The target was the RRM domain of human SR-related and CTD-associated factor 4.

Target sequence: TTLWVGQLDKRTTQQDVASLLEEFGPIESINMIPPRGCAYIVMVHRQDAYRALQKLSRGNYKVNQKSIKIAWALN

Starting antibody Fv, with each chain numbered sequentially: VH: QVQLVQSGAEVKKPGASVKVSCKAFGYTSINVPMHWVRQAPGQGLEWVGWIGGFSGKPNYAQKFQGRVTMTRDTSISTAYMELSRLRSDDTAVYYCARLTRDDGRRWIWGQGTMVTVSS VL: DIQMTQSPSSVSASVGDRVTIACRASESVDDRLNWYQQRPGKAPQLLIYAASNLKSGVPSRFSGSGSGTDFTLTINSLQPEDFATYYCQQEFNNRLTFGGGTKLEIK

This is the structural model for those sequences.
Amino acid sequence: TTLWVGQLDKRTTQQDVASLLEEFGPIESINMIPPRGCAYIVMVHRQDAYRALQKLSRGNYKVNQKSIKIAWALN
Amino acid sequence: QVQLVQSGAEVKKPGASVKVSCKAFGYTSINVPMHWVRQAPGQGLEWVGWIGGFSGKPNYAQKFQGRVTMTRDTSISTAYMELSRLRSDDTAVYYCARLTRDDGRRWIWGQGTMVTVSS
Amino acid sequence: DIQMTQSPSSVSASVGDRVTIACRASESVDDRLNWYQQRPGKAPQLLIYAASNLKSGVPSRFSGSGSGTDFTLTINSLQPEDFATYYCQQEFNNRLTFGGGTKLEIK
């Protein structure tokens, strides 16, 4: 199950996205899409992805001082 | 086959610092966090913290906050744990451990590094 | 942090006995619980992951059960090599915690 994180500032690195998600568990892969301001993340454990989505979709979380969005990735 | 190999035993005086290394060998995901766990003689296992595989960001157990520093050098597949202002009750075996999926292994552990703090 | 309570702290048993070790979490860890065996002077060795799955190469006399907060390690028909210390460990979050250990001694 893949997470999508969007509205990333142009300065946002893979390490910044990893810092956001690694508190929930180990990451399998990160695919940064800088032209679209987003990243796709696969967590090692599906449960960790669910917890991350639930927590980070609630409230105003920021990366590099810019509010982010998080959702399940679309095909 | 994945192995974690740690630096050798250390003897330190109170107030000093120690830096323990943990080098990963074999095929492994470098993107999985490295954990550090210690065990005082005759005591149980105590989690010290972890350093993020992707982020390189450390997370420390509250007890060690302010005295521990975890770093890594991904170019040589090595993680480090440094503990400062050592006290006699820091005497312990320090282990690194990493989660892996290969060949039915879930957690792999280093061989341990004995750190002795004595006057 | 999630507290892990392990009981008993020690047990004396004979070869051939059946031994049960309990582990309780202060809050649900789902099935994210591991069991380790540790011999003196050695690093802990994983026996069971995700509450009930035997690691490859672990004898079938070891079994694990439970979910949520209550977990059990069972050793059927103890062998001489089973006298060691056993730990439970949760990985529900990246802030790992361990039970206090159970020392299994020969009677």
């Amino acid at each position: 199950t893949t997470l999508w994180v969007g509205q990333l500032d142009k300065r946002t690195t893979q390490q910044d996205v990893a810092s956001l998600l690694e508190e929930f568990g180990p990451i399998e892969s990160i695919n940064m899409i800088p032209p679209r301001g987003c990243a796709y993340i696969v967590m090692v454990h599906r449960q960790d992805a669910y917890r991350a989505l639930q927590k980070l979709s609630r409230g105003n979380y920021k990366v590099n001082q810019k509010s982010i969005k998080i959702a399940w990735a679309l095909n | 086959q994945v192995q974690l190999v740690q630096s050798g035993a250390e003897v330190k005086k109170p107030g000093a610092s120690v830096k323990v290394s943990c080098k990963a060998f074999g095929y492994t995901s470098i993107n999985v966090p490295m954990h550090w766990v210690r065990q005082a003689p005759g005591q149980g296992l105590e989690w010290v913290g972890w350093i993020g595989g992707f982020s390189g960001k450390p997370n420390y157990a509250q007890k060690f906050q302010g005295r521990v520093t975890m770093t890594r050098d991904t170019s040589i597949s090595t993680a480090y744990m440094e503990l400062s202002r050592l006290r006699s009750d820091d005497t312990a075996v320090y282990y690194c451990a990493r989660l892996t999926r290969d060949d039915g292994r879930r957690w792999i552990w280093g061989q341990g590094t004995m750190v002795t703090v004595s006057s | 942090d999630i507290q892990m309570t392990q009981s008993p702290s020690s047990v004396s048993a004979s070869v051939g006995d059946r031994v049960t070790i309990a582990c309780r979490a202060s809050e649900s860890v789902d099935d994210r619980l591991n069991w380790y065996q540790q011999r003196p002077g050695k690093a802990p060795q994983l026996l069971i992951y995700a509450a009930s799955n035997l690691k490859s190469g672990v004898p079938s006399r070891f079994s694990g059960s439970g979910s949520g907060t209550d977990f059990t390690l069972t050793i059927n028909s103890l062998q001489p090599e089973d006298f060691a210390t056993y730990y439970c460990q949760q990985e529900f979050n990246n802030r790992l915690t361990f039970g206090g250990g159970t020392k299994l001694e020969i009677k």

All structures and binding outcomes described here came from computational prediction, not from measurement.

## Mutant 1: CDR-H1 and CDR-H3

Heavy-chain N31->K/R101->G was compared with the starting design, which served as the reference. N31 grazed target E22 and I27, while R101 brushed target E28 and V44.

The pair was computed to be neutral and was not kept. Heavy-chain K31 stayed peripheral and G101 made no lasting contact, although the backbone of G104 gained a hydrogen bond to target H45. Neither original side chain seemed essential.

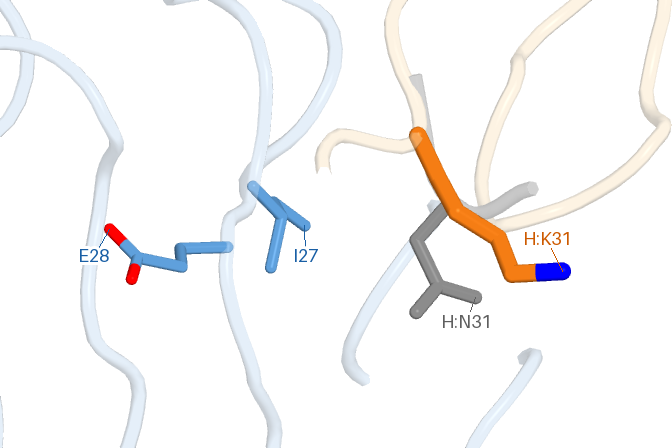
Heavy-chain N31->K near target I27 and E28, with the old side chain in gray, the new one in orange and target residues in blue. The close-ups each come from a single predicted structure, whose polar contacts are dashed; a bond that most other predictions lack is treated as absent in the text.

## Mutant 2: CDR-H1, CDR-H2 and CDR-L1

Heavy-chain P33->V/G52->Y came with light-chain D31->I. Heavy-chain P33 rested against target P26 and G52 skirted target E22, while light-chain D31 lay at the edge of target Q47.

This combination was computed to be unfavorable. No reliable binding geometry emerged, so the cause remained uncertain. Tyrosine may have crowded a space suited to glycine, or the loop may have needed the rigidity of proline.

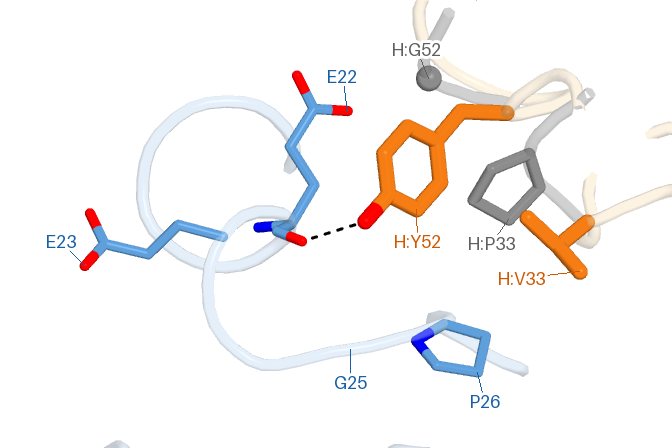
Heavy-chain P33->V/G52->Y with target E22, E23, G25 and P26.

## Mutant 3: CDR-H1 and CDR-L1

Heavy-chain N31->F and light-chain D30->Q altered the rim of the interface. The asparagine had faint contact with target E22 and I27, and the aspartate with target Q47.

The computed effect was neutral, and the reference stayed. The mutant could not be placed on the target with confidence. Still, lysine and phenylalanine had both appeared in neutral mutants, suggesting that heavy-chain position 31 was permissive.

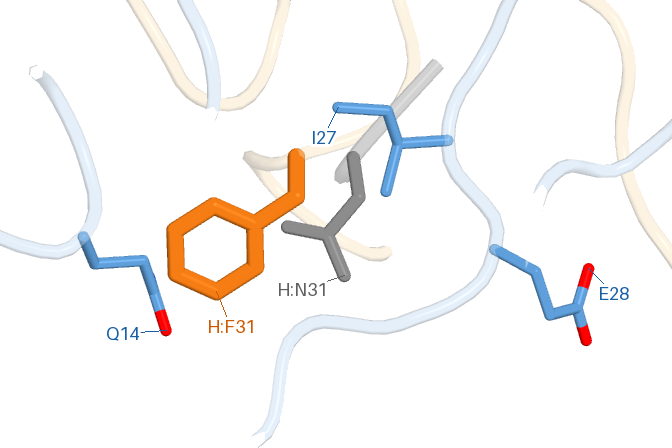
Heavy-chain N31->F with target Q14, I27 and E28.

## Mutant 4: CDR-H2 and CDR-L1

Heavy-chain G53->L/F54->S was combined with light-chain D31->T. Both heavy-chain residues hydrogen-bonded to target E22 through their backbones, and F54 lay against target Q14, A18, I27, E28, S29 and I30. Light-chain D31 only grazed target Q47.

These mutations were computed to be unfavorable and gave no dependable pose. Serine probably could not cover the surface that the aromatic ring had occupied, and leucine may have distorted the loop, but their effects were not separated.

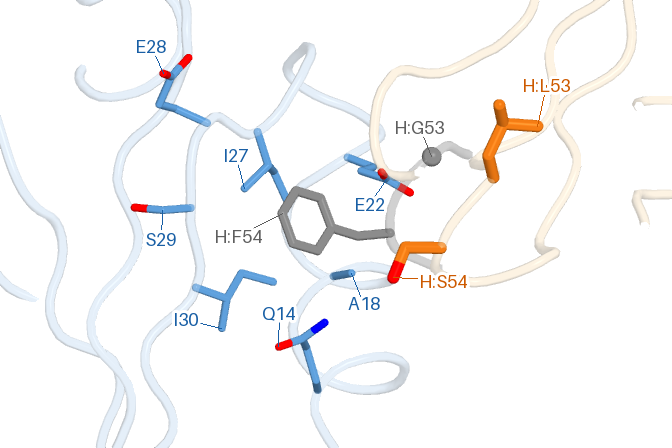
Heavy-chain G53->L/F54->S, overlaid on the reference pose, with target Q14, A18, E22 and I27 through I30.

## Mutant 5: CDR-H2 and CDR-H3

The mutations were heavy-chain G52->R/S55->H/R106->E. S55 sat against target A18 and S19 and hydrogen-bonded to target E22 through both backbone and side chain. G52 brushed that glutamate, and R106 had no stable partner.

The mutant was computed to be unfavorable, with its placement unresolved. A small hydroxyl side chain can cooperate with the backbone to hold a carboxylate, and the bulkier histidine and arginine plausibly disrupted that arrangement.

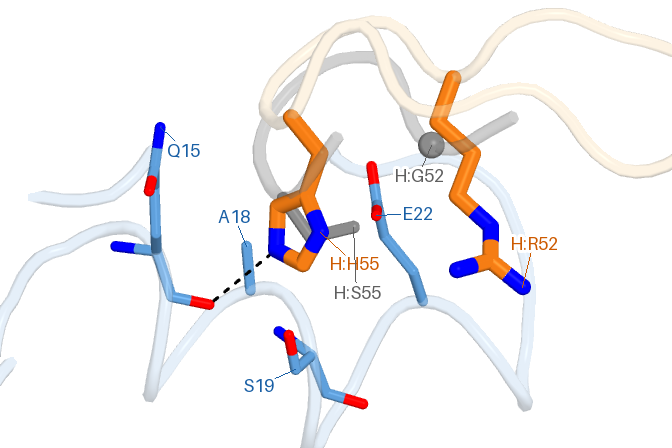
Heavy-chain G52->R/S55->H with target Q15, A18, S19 and E22.

## Mutant 6: CDR-H2 aromatics

Heavy-chain W50->K/F54->H replaced the tryptophan that leaned on target E22 and the phenylalanine that covered the patch around target I27 and I30.

Together they were computed to be neutral and were not carried forward. Heavy-chain K50 scarcely reached target E22, while H54 still lay against target I27, E28 and I30. Heavy-chain S55 lost its packing with target S19, and light-chain F92 and N94 lost their hydrogen bonds to the target. The flat histidine ring may have partly substituted for phenylalanine, though the contacts did not explain why the other losses were tolerated.

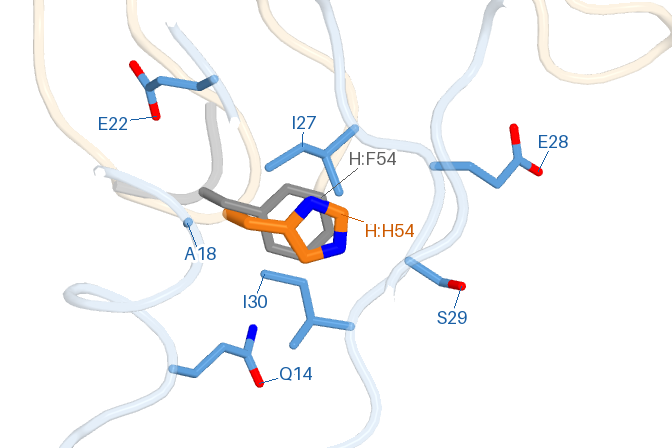
Heavy-chain F54->H with target Q14, A18, E22 and I27 through I30.

## Mutant 7: CDR-H2 and CDR-H3

In heavy-chain G53->L/R106->S, the replaced glycine had made a backbone hydrogen bond to target E22, whereas the arginine had no persistent contact.

The result was computed to be unfavorable, and no trustworthy pose was obtained. Both mutants containing heavy-chain G53->L had now fared poorly. This hinted that the loop needed glycine's small size or backbone freedom, although the mutation was never tested alone.

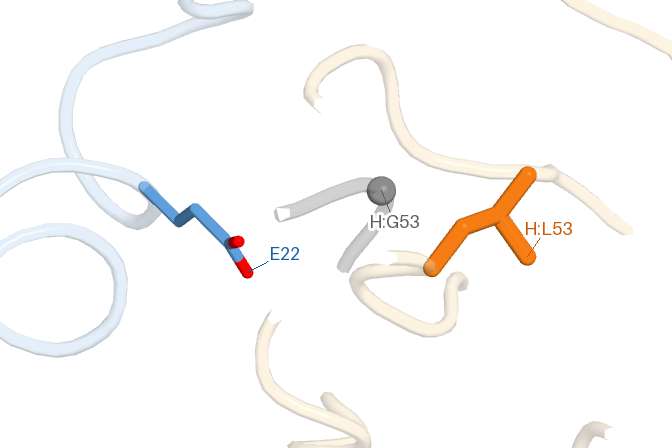
Heavy-chain G53->L with target E22.

## Mutant 8: Heavy-chain hydrophobic residues

Heavy-chain W50->I/L99->T changed the side chains that rested on target E22 and H45, respectively.

This pair was computed to be unfavorable and left the binding geometry uncertain. Since the tryptophan had been replaced without net cost in mutant 6, the shorter, more polar threonine was a reasonable suspect. A poor fit of the branched isoleucine was also possible.

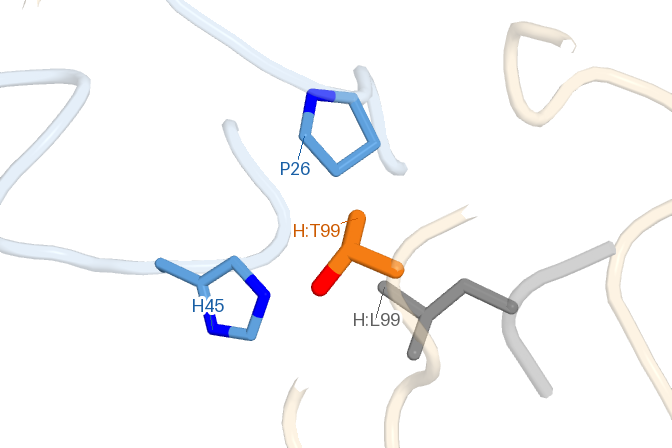
Heavy-chain L99->T with target P26 and H45.

## Mutant 9: CDR-H3 and CDR-L3

Heavy-chain R106->Y accompanied light-chain F92->G/N93->E. The arginine had no stable target contact. The backbone of light-chain F92 hydrogen-bonded to target R51, which N93 only brushed.

The combination was computed to be favorable and became the reference. Neither heavy-chain Y106 nor light-chain G92 engaged the target steadily, and light-chain E93 merely grazed target E23 and F24. Direct contacts therefore did not explain the gain, though glycine may have let CDR-L3 settle differently.

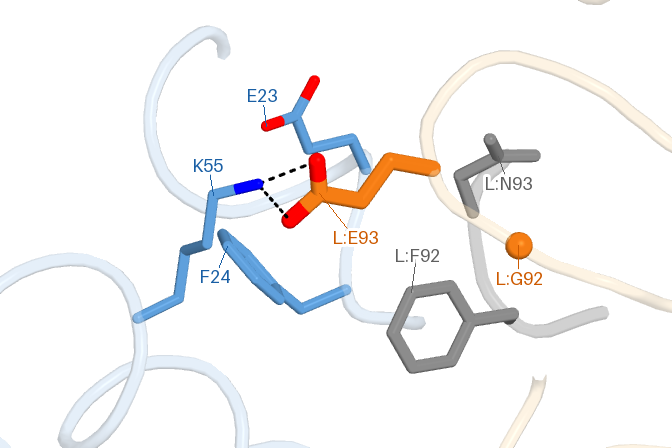
Light-chain F92->G/N93->E with target E23, F24 and K55, the old binder overlaid on the new pose.

## Mutant 10: CDR-H2 and CDR-H3

Heavy-chain G52->D/R105->P was made in the new reference, where G52 skirted target E22 and R105 lay against target H45.

The effect was computed to be strongly unfavorable, with no reliable pose. Aspartate could have repelled target E22, and proline could have bent CDR-H3. Every mutant replacing heavy-chain G52, whether with an aromatic, basic or acidic residue, had done worse, consistent with a shortage of room.

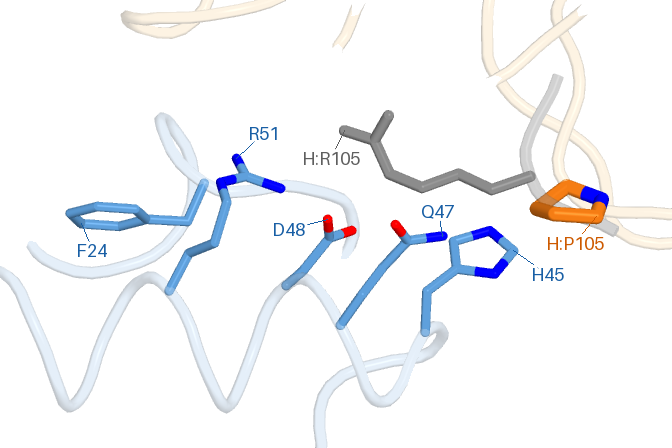
Heavy-chain R105->P, overlaid on the reference pose, with target F24, H45, Q47, D48 and R51.

## Mutant 11: CDR-H3 and CDR-L3

Heavy-chain R105->L was paired with light-chain N94->H. In the reference, the arginine rested on target H45 and the asparagine made only glancing contact with target E23.

Computed to be favorable, this mutant became the reference. Heavy-chain L105 nestled against target V44 and H45. Light-chain H94 hydrogen-bonded to the backbone of target E22 and lay along E23, F24 and G25, while heavy-chain F54 lost its packing with target S29. Leucine probably suited the nonpolar valine, and histidine offered a broad ring that could also hydrogen-bond. Either or both could have supplied the gain.

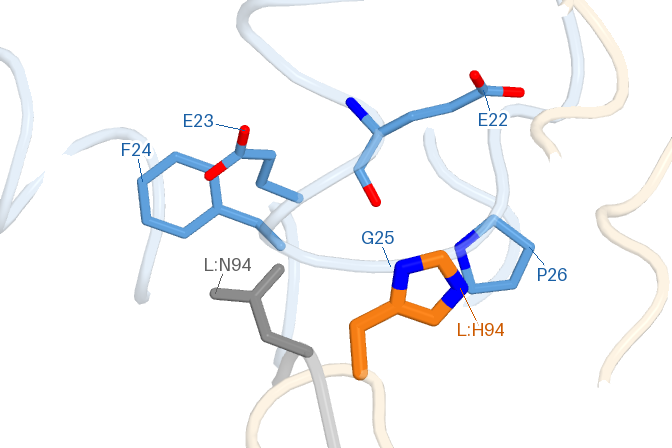
Light-chain N94->H with target E22 through P26, the old binder overlaid on the new pose.

## Mutant 12: CDR-H1 and CDR-L3

Heavy-chain I30->L came with light-chain E93->S. The isoleucine brushed target E28, and the glutamate by now had no lasting contact.

These mutations were computed to be favorable, and both entered the reference. Heavy-chain L30 only grazed target E28 and V44, and light-chain S93 had no steady partner, so their contacts offered little explanation. Removing a negative charge near target E22 and E23 may have helped.

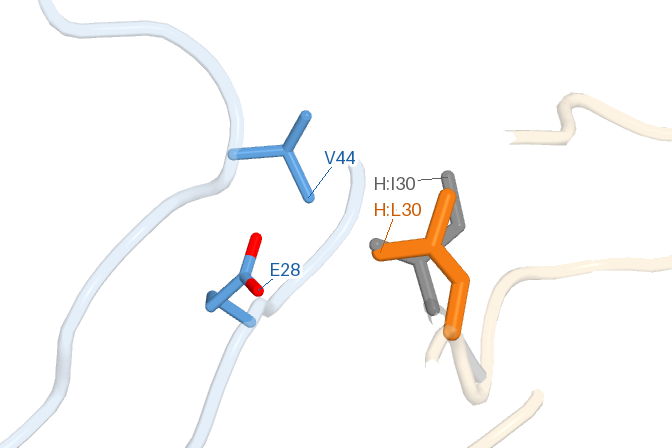
Heavy-chain I30->L with target E28 and V44.

## Mutant 13: CDR-H2 and CDR-H3

Heavy-chain K57->N/L105->R replaced a lysine at the fringe of target S19 and the leucine resting on target V44.

The pair was computed to be strongly unfavorable. Heavy-chain R105 formed a salt bridge with target E28, and the pose shifted. Heavy-chain W50 gained packing with target G25 and P26, and heavy-chain S55 traded packing with target S19 for a backbone hydrogen bond to Q15. Meanwhile, heavy-chain V32 left target P26, and heavy-chain G53 lost its hydrogen bond to target E22. The new salt bridge apparently could not compensate for disturbing the established fit.

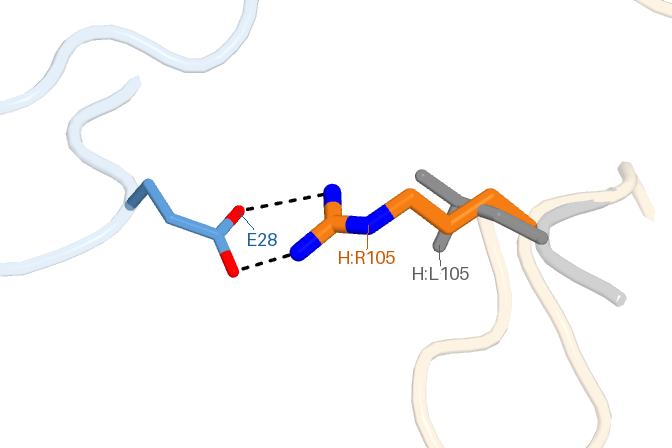
Heavy-chain L105->R with target E28, the old binder overlaid on the new pose.

## Mutant 14: CDR-H2 and CDR-L3

Heavy-chain S55->R was joined by light-chain G92->L. The serine hydrogen-bonded to target E22 and sat against A18 and S19, while the glycine lightly touched target D48 and R51.

This mutant was computed to be strongly unfavorable. Heavy-chain R55 only skimmed the target helix, and the hydrogen bonds from heavy-chain positions 53 and 55 to target E22 disappeared, although heavy-chain F54 regained target S29. Light-chain L92 pressed against target R51, and light-chain R32 came close to that same positive residue. Lost hydrogen bonds and charge repulsion were both plausible causes.

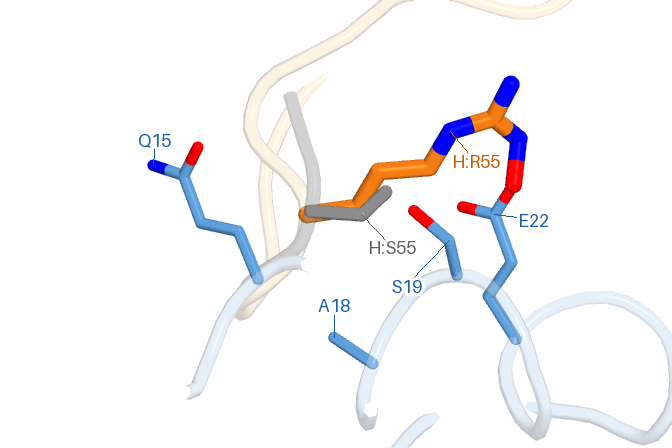
Heavy-chain S55->R with target Q15, A18, S19 and E22.

## Mutant 15: CDR-H1, CDR-H2 and CDR-L3

Heavy-chain L30->I/P58->A was combined with light-chain G92->F. Heavy-chain L30 grazed target E28 and V44, heavy-chain P58 had no stable contact, and light-chain G92 brushed target D48 and R51.

The set was computed to be strongly unfavorable. Neither new heavy-chain residue held a contact, and light-chain F92 scarcely met target R51. Heavy-chain F54 gained packing with target A18, but light-chain R32 again approached target R51. Bulk at light-chain position 92 may have encouraged this repulsion, though the heavy-chain mutations could also have contributed.

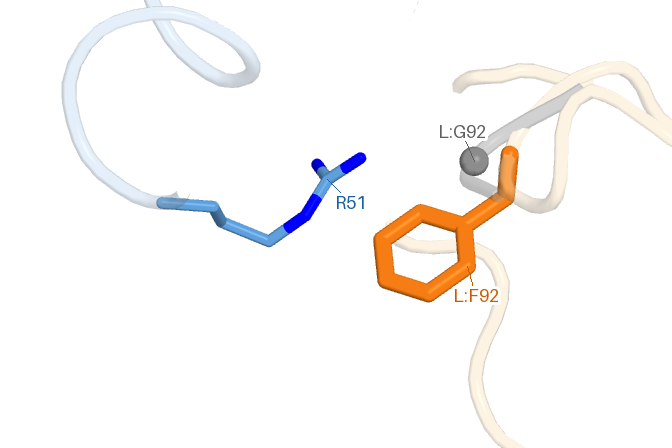
Light-chain G92->F with target R51.

## The resulting design and its lessons

The best design was mutant 12, which carried heavy-chain I30->L/R105->L/R106->Y and light-chain F92->G/N93->S/N94->H. It was computed to be far more favorable than the start, and its interface was predicted with confidence.

Final sequence: VH: QVQLVQSGAEVKKPGASVKVSCKAFGYTSLNVPMHWVRQAPGQGLEWVGWIGGFSGKPNYAQKFQGRVTMTRDTSISTAYMELSRLRSDDTAVYYCARLTRDDGLYWIWGQGTMVTVSS VL: DIQMTQSPSSVSASVGDRVTIACRASESVDDRLNWYQQRPGKAPQLLIYAASNLKSGVPSRFSGSGSGTDFTLTINSLQPEDFATYYCQQEGSHRLTFGGGTKLEIK

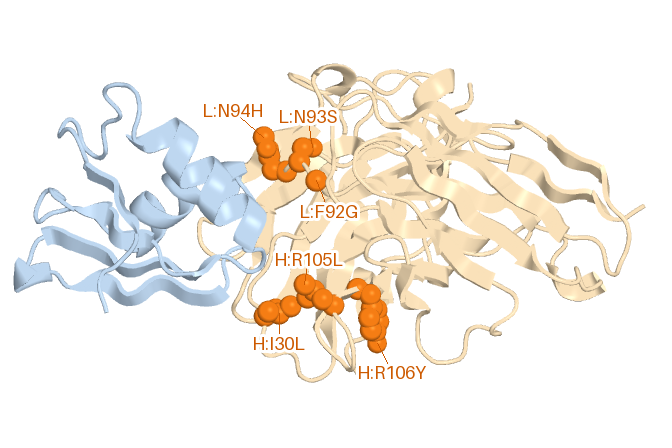
The final complex, with the target in pale blue, the binder in pale orange and side chains that differ from the start as orange spheres.

The predictions favored a compact CDR-H2 around target E22, with glycines at heavy-chain positions 52 and 53 and a hydrogen-bonding serine at 55. They also favored a ring at heavy-chain position 54 over target I27, E28 and I30. Around this core, heavy-chain V32 and P33 covered target P26, and salt bridges joined heavy-chain R101 to target E28 and light-chain R32 to target D48.

The favored design also placed a nonpolar leucine at heavy-chain position 105 against target V44, a histidine at light-chain position 94 hydrogen-bonded to the backbone of target E23, and a glycine at light-chain position 92. Because mutations came in groups, these individual preferences remained inferences. Overall, the predictions argued against crowding target E22, bringing positive charge close to target R51, and gaining a salt bridge at the expense of existing packing and backbone hydrogen bonds.